Mutations in a minibinder against ribonuclease P protein subunit p14

The target is ribonuclease P protein subunit p14 from Lophotrochozoa, possibly a single domain of it.

Target sequence: MYRRIVSKGKAEYFYLHVTLEFEDFEDVPVDAIKFKTIIVDALQGLFGLAGASIPADILKFHQPKRSAVLRVPSSGFVKLWSSLTLLGTCMGRRCAFRVHQVTPHLMALSANSREWQL

Starting minibinder sequence: MPEELRRLIEEFRSVDSIDELMKVFAKALASKERFRAFFIRSVAENWRPLREFLSRENAEEFERMIEEFLNQ

Structure prediction before any mutation:
């Protein structure tokens, strides 16, 4: 049985506020399921099955802006951030993830969630 | 997949800290290998939230390198 090792003295999770943008400002409909699929596919494309198995959760999703709050175990943060940042195409279109905030503290996300929901 | 991107991905697979991640990107910028502006600009935009998790020395070095790249 394979076990994940958690480093002592590190935050257990990172929380990310992100937005998926398309180049031509097109209103591309992306629901939460598709948003998650894009993330998992980006992880798998760079890191294979090890990337796809990282439990990156969508805690909040704002469909009109394609913005989300993600949670990822600290051990998977580097791979998630890299996959989001290096993604250049999805759904047959040029795209980019914008990472607005990274924090180990859920309270910081609560303060910011009012700002990005609008 | 361009060979430059493949090499970068291979270096990322051994990285497990934010400081190491930024060193891999700094190495890529310093190598003068051709990277498309969209790809490098995405890094320049997305690294800013990571600044507080880097040592001051590494954050300053990376910011300087990004500014030099963007001004070319």
């Amino acid at each position: 049985m394979y076990r994940r090792i958690v480093s002592k003295g590190k935050a257990e999770y990172f929380y990310l506020h992100v937005t998926l943008e398309f180049e031509d400002f097109e209103d591309v409909p992306v629901d939460a399921i598709k948003f998650k699929t894009i993330i998992v596919d980006a992880l798998q494309g760079l890191f294979g099955l090890a990337g796809a198995s990282i439990p990156a959760d969508i805690l909040k999703f704002h469909q009109p802006k394609r913005s989300a709050v993600l949670r990822v175990p600290s051990s998977g943060f580097v791979k998630l951030w890299s996959s989001l940042t290096l993604l250049g195409t999805c759904m047959g279109r040029r795209c980019a993830f914008r990472v607005h905030q990274v924090t180990p503290h859920l309270m910081a996300l609560s303060a910011n969630s009012r700002e990005w929901q609008l | 997949m361009p060979e430059e991107l493949r090499r970068l991905i291979e270096e990322f697979r051994s990285v497990d800290s934010i400081d190491e991640l930024m060193k891999v990107f700094a190495k890529a910028l310093a190598s003068k290998e051709r990277f498309r502006a969209f790809f490098i600009r995405s890094v320049a935009e997305n690294w800013r939230p990571l600044r507080e998790f880097l040592s001051r020395e590494n954050a300053e070095e990376f910011e300087r390198m990004i500014e030099e790249f963007l001004n070319q």

All structures and outcomes below are computed, so each verdict reflects a predicted interface and not a laboratory measurement.

1. L50F underperforms the starting design, the initial baseline, by a wide margin in silico. Leu50, in the binder's third helix, sits against target Phe77, Trp81 and Val102. The mutant cannot be placed reliably on the target, so its contacts are unknown. A rigid aromatic ring may be too bulky for the space that leucine fills. The baseline is unchanged.

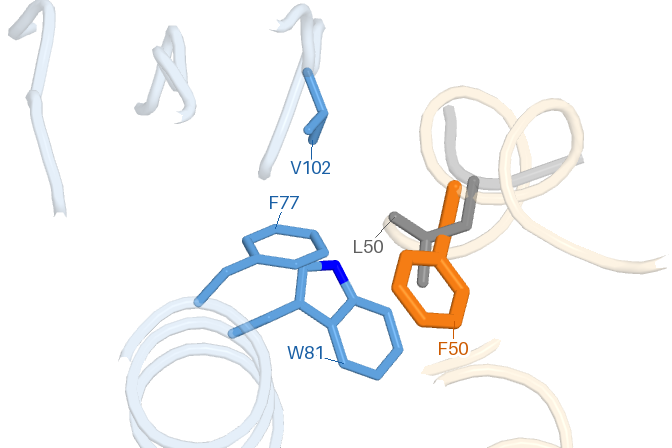
L50F beside target Phe77, Trp81 and Val102, with the old side chain in gray, the new one in orange and target residues in blue. In every panel, a dashed line is a polar contact in that particular model; only those that persist from model to model count as bonds in the text.

2. F12L/E45N/W47L greatly outperforms the baseline in silico and replaces it. In the binder's first helix, Leu12 keeps the contact that phenylalanine made with target Phe47 but no longer reaches Leu86. In the third, Asn45 stays against target Arg98 without glutamate's salt bridge, and Leu47 rests on target Trp81, which the larger tryptophan only grazed. Binder Val15 also gains target Val78, while binder Ser42 and Pro49 lose target Thr85 and Val102, respectively. Smaller side chains may let the helices settle better, but no single mutation can be credited.

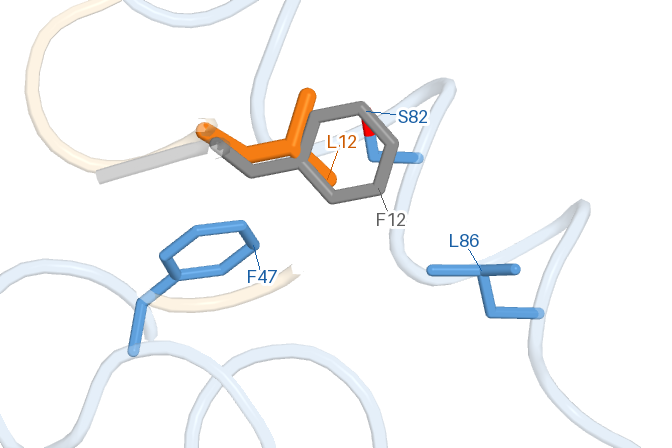
F12L with target Phe47, Ser82 and Leu86.

3. P49S performs on a par with the baseline and is not kept. Pro49, in the binder's third helix, lies along a target strand at Val99, His100 and Gln101. Serine retains only Val99 of these and adds a hydrogen bond to target Trp81, while binder Asn46 loses its backbone hydrogen bond to the same residue. Binder Phe25 picks up target Ser82. The gains and losses may roughly cancel.

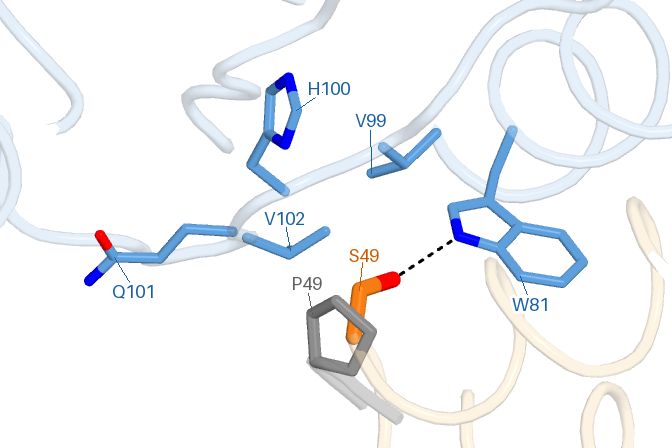
P49S with target Trp81 and the stretch from Val99 to Val102.

4. F25N/P49V/E52G heavily underperforms in silico and is discarded. In the baseline, Phe25 of the binder's second helix covers target Trp81 and Leu86, Pro49 follows the target strand, and Glu52 just brushes target Val102. No dependable arrangement is predicted for the mutant complex. Placing a polar amide on a hydrophobic patch is a plausible cause, although glycine could also loosen the third helix and the effect of valine is not isolated.

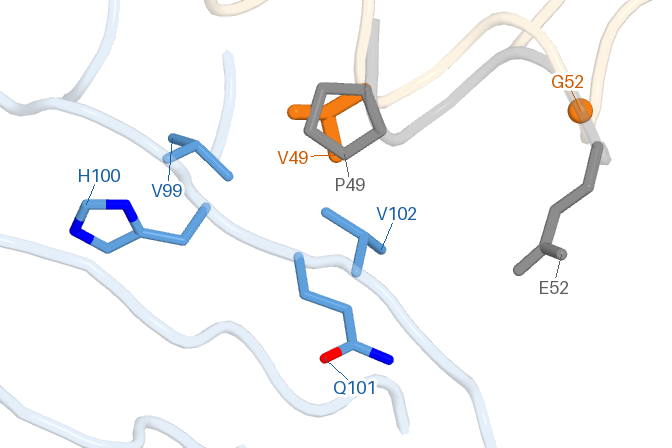
P49V and E52G with target Val99, His100, Gln101 and Val102.

5. With D16E/N46T/L47M, the binder underperforms by a large margin, and the baseline stands. Asn46, in the third helix, hydrogen-bonds to target Trp81 and Thr85 and to the backbone of target Phe97 and Val99. Threonine preserves the bonds to Trp81 and Thr85 but loses those to the strand, probably because it lacks the reach and paired donor and acceptor of an amide. Binder Glu16 and Met47 make much the same contacts as their predecessors. New hydrogen bonds from binder Asn45 to target Arg98 and Val99 do not rescue the mutant. Position 46 is the likeliest source of the decline, though this is an inference.

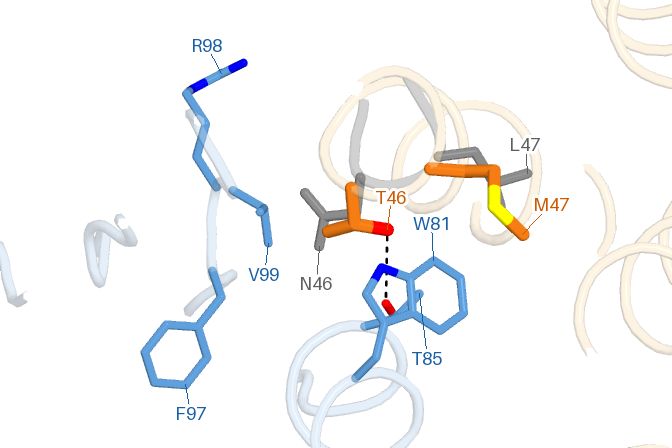
N46T and L47M with target Trp81, Thr85, Phe97, Arg98 and Val99.

6. N45V/N46M/L50Y also underperforms severely in silico and is dropped. It alters the third-helix residues that meet target Arg98, the Thr85 and strand hydrogen-bonding site, and the Phe77/Trp81/Val102 patch, and its position on the target is too uncertain to assign contacts. Methionine cannot reproduce the side-chain hydrogen bonds of Asn46, and tyrosine puts a ring at position 50, as in mutant 1. Either might suffice, and the contribution of Val45 is unknown.

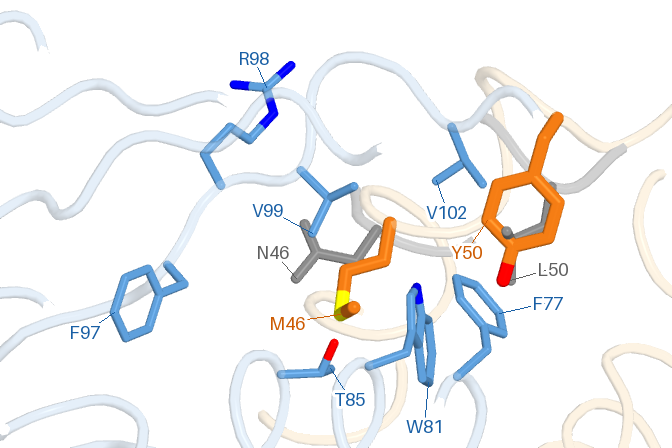
N46M and L50Y, overlaid on the baseline pose, with target Phe77, Trp81, Thr85, Phe97, Arg98, Val99 and Val102.

7. R13Q leaves performance essentially unchanged and is not adopted. Arg13, in the binder's first helix, leans on target Phe47 and hydrogen-bonds to the backbone of target Leu46. Glutamine keeps the Phe47 contact without that bond, suggesting that neither the bond nor the positive charge is essential.

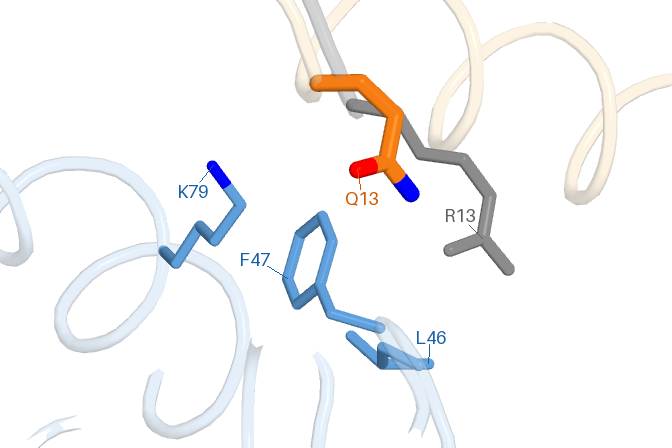
R13Q with target Leu46, Phe47 and Lys79.

8. R13A/R41E/S42A underperforms the baseline in silico and is set aside. Binder Ala13 still meets target Phe47 and exchanges the Leu46 hydrogen bond for a backbone bond with target Lys79. In the third helix, position 41 has no consistent target contact as either arginine or glutamate, and Ala42 skims target Thr85 while losing serine's faint contact with Ala96. Binder Leu8 also leaves target Leu86. Given mutant 7, the missing Leu46 bond is an unlikely explanation alone; reduced packing or the charge reversal may contribute.

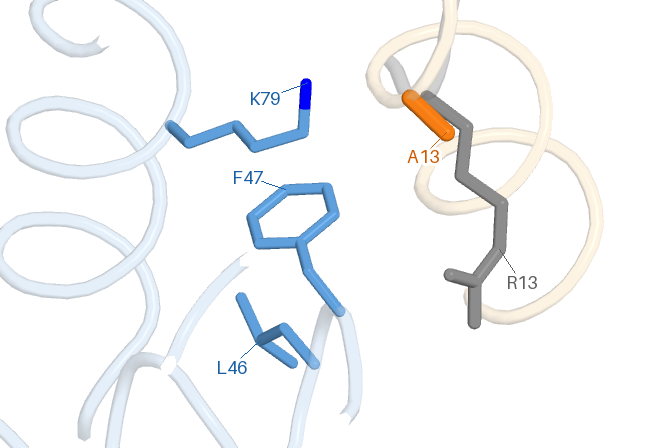
R13A with target Leu46, Phe47 and Lys79.

9. L8Y/I18L/N45D markedly underperforms, leaving the baseline in place. Tyr8, in the binder's first helix, fails to keep leucine's contact with target Leu86. In the second helix, Leu18 holds target Phe77 but trades Phe14 for Val78, while binder Asp45 remains against target Arg98. The binder as a whole shifts, perhaps because the reshaped hydrophobic side chains fit differently, but the mutations cannot be separated.

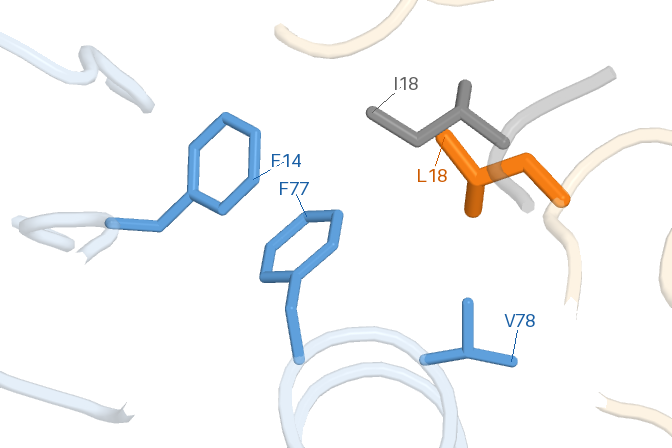
I18L with target Phe14, Phe77 and Val78.

10. For L21F, the result is a clear underperformance in silico, and leucine is retained. Leu21, in the binder's second helix, spans target Val78 and Trp81, whereas phenylalanine meets Trp81 and Ser82. Other contacts disappear as well: binder Leu8 with target Leu86, Val15 with Val78, and Phe25 with Trp81. The ring appears to disturb the surrounding hydrophobic packing.

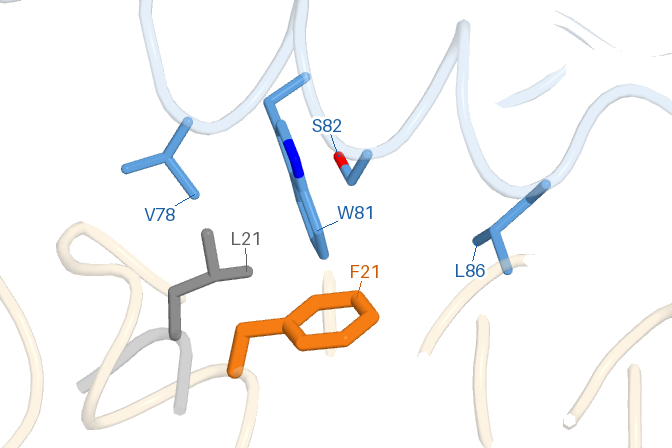
L21F with target Val78, Trp81, Ser82 and Leu86.

11. S17F underperforms the baseline by a wide margin and is rejected. Ser17, in the loop before the binder's second helix, has only a glancing contact with target Val78. Phenylalanine engages both Phe77 and Val78, but the binder moves: its Ser42 gains target Thr85, while its Leu8 and Phe25 both lose target Leu86. The added hydrophobic contact seems to come at the expense of the overall fit.

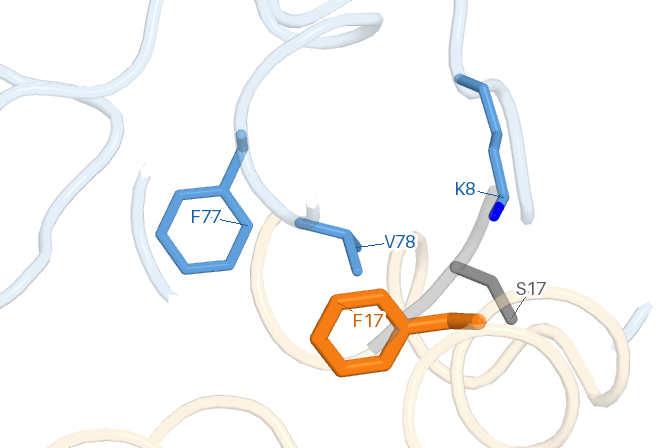
S17F with target Lys8, Phe77 and Val78.

12. N45D/P49A/F53Y, all in the binder's third helix, underperforms in silico and is not carried forward. Asp45 forms a salt bridge with target Arg98, and Tyr53 hydrogen-bonds to the backbone of target Val102. However, Tyr53 loses phenylalanine's contact with target Phe14, and Ala49 keeps target Val99 but not His100 or Gln101. As in mutant 3, binder Asn46 loses its backbone bond to target Trp81 and Phe25 gains Ser82. The new polar interactions apparently do not offset the losses.

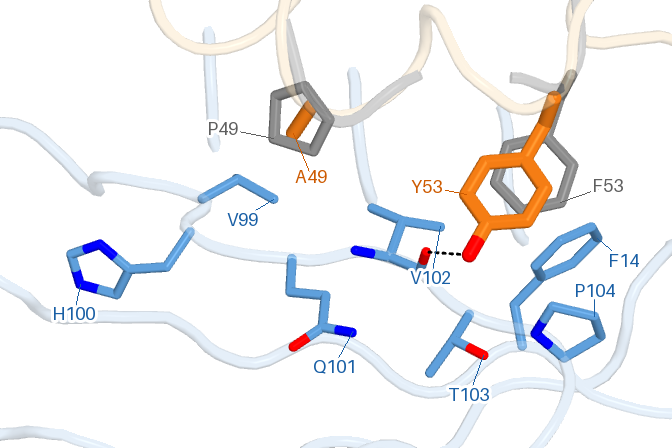
F53Y and P49A with target Phe14 and the stretch from Val99 to Pro104.

13. D16E matches the baseline, which stays as it is. Both acidic side chains at this binder loop position only skim target Val78, so the extra methylene changes little. This makes D16E an unlikely cause of the decline in mutant 5.

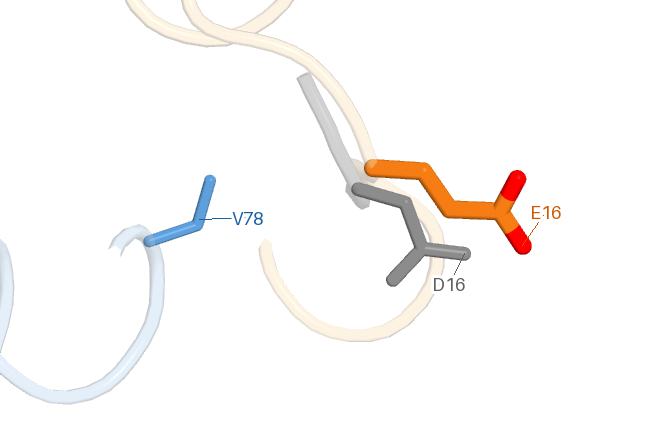
D16E with target Val78.

14. L21M outperforms the baseline in silico and becomes the new one. Binder Met21 keeps target Val78 and Trp81 and extends to Phe77. Binder Phe25 gains target Ser82, although Leu8 loses Leu86. A flexible, unbranched side chain may follow this surface better than either branched leucine or the rigid ring of mutant 10.

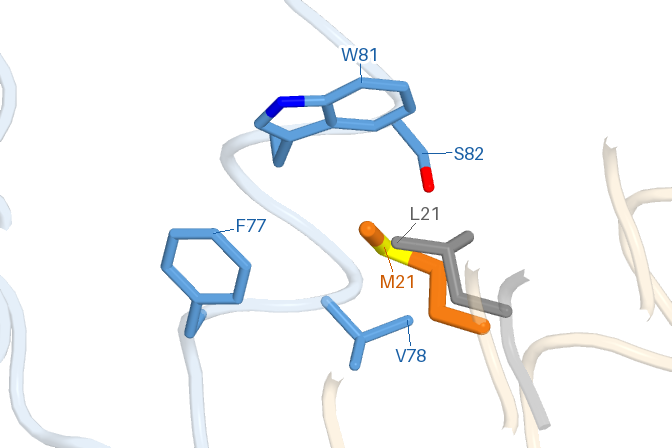
L21M with target Phe77, Val78, Trp81 and Ser82.

15. I9K underperforms the updated baseline and is not retained. Ile9, in the binder's first helix, lies against target Leu46 and Phe47, while lysine keeps only Leu46. Binder Arg36 also comes close to the like-charged target Arg94. A charged side chain probably suits this nonpolar patch poorly, and repulsion may add to the cost.

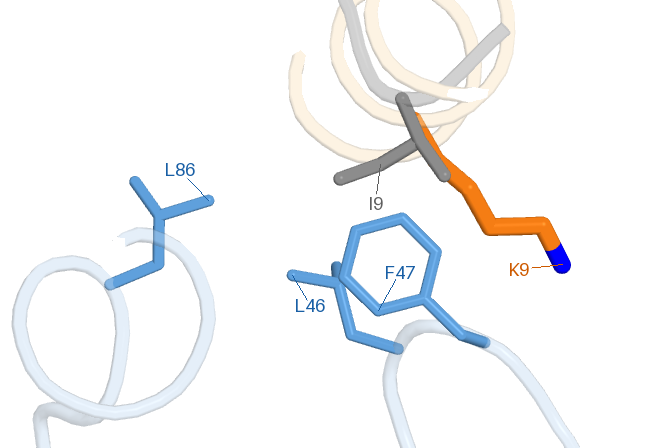
I9K with target Leu46, Phe47 and Leu86.

16. With L47Y, the binder outperforms the baseline in silico, and the mutation is adopted. Tyr47, in the third helix, makes only marginal contact with target Trp81, less than leucine did, so its own contacts do not explain the gain. Elsewhere, binder Ser42 and Pro49 recover target Thr85 and Val102, respectively, while Asn46 packs less against Thr85. Tyrosine may act indirectly by adjusting how the helix sits.

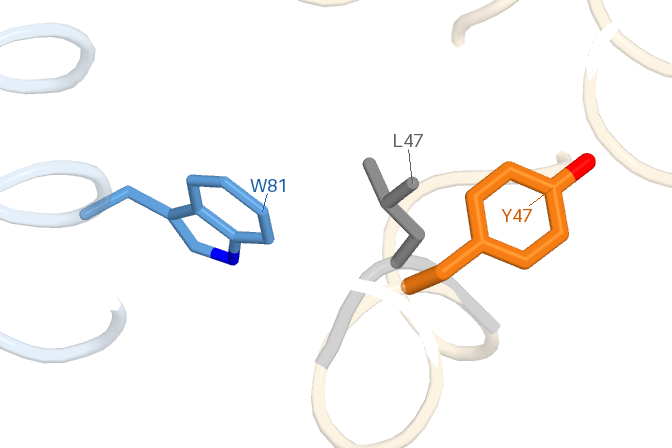
L47Y with target Trp81.

17. P49S, now in the baseline carrying Met21 and Tyr47, underperforms in silico and is not kept. Serine again hydrogen-bonds to target Trp81 and holds Val99 and Gln101, but gives up His100 and Val102. Binder Asn46 regains packing against target Thr85 and again loses its backbone bond to Trp81. The same mutation was neutral in mutant 3, so its effect depends on context, possibly because proline here has the Val102 contact to lose.

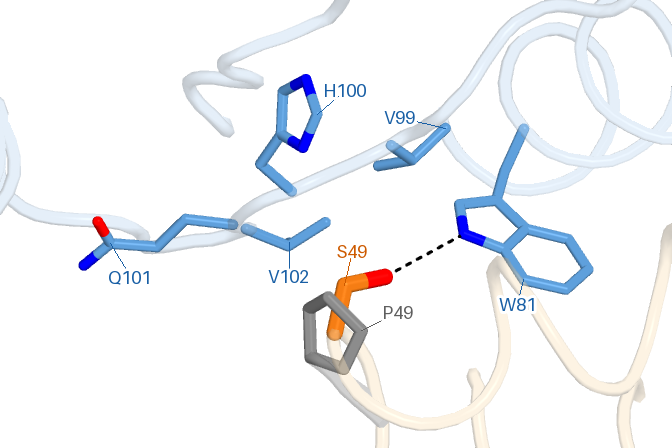
P49S with target Trp81, Val99, His100, Gln101 and Val102.

The best design is mutant 16, which carries F12L/L21M/E45N/W47Y relative to the start. It far outperforms the starting design in silico, and its interface is predicted with confidence.

Final sequence: MPEELRRLIEELRSVDSIDEMMKVFAKALASKERFRAFFIRSVANNYRPLREFLSRENAEEFERMIEEFLNQ

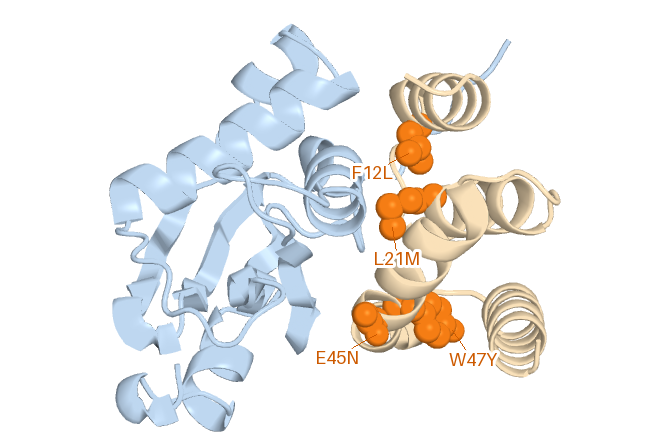
The final complex, with the target in pale blue, the binder in pale orange and side chains that differ from the start as orange spheres.

The predictions favor broad hydrophobic coverage of the target's helical surface. Binder Ile9 and Leu12 cover target Phe47, with Ile9 also reaching Leu46. Binder Ile18, Met21, Met22, Phe25 and Leu50 surround target Phe77, Val78 and Trp81, while Phe25 and Phe39 cover Leu86. Flexible methionine is preferred at position 21, and leucine over an aromatic ring at 50.

Along the target strand, the predictions favor an amide at binder position 46 that hydrogen-bonds to Thr85 and the backbone of Phe97 and Val99, although Asn46 was only ever replaced alongside other mutations. Pro49 follows the target from Val99 to Val102, and Phe53 meets Phe14, Val102 and Pro104. Tyrosine is preferred over leucine at binder position 47 despite little direct contact. Positions 13 and 16 tolerate conservative changes, and a salt bridge to target Arg98 appears unnecessary.

The changes to avoid, according to the predictions, are phenylalanine at binder positions 17, 21 or 50, lysine at 9 and, in the final context, serine at 49. A new hydrogen bond or an extra hydrophobic contact is not expected to help if it displaces the packing already in place.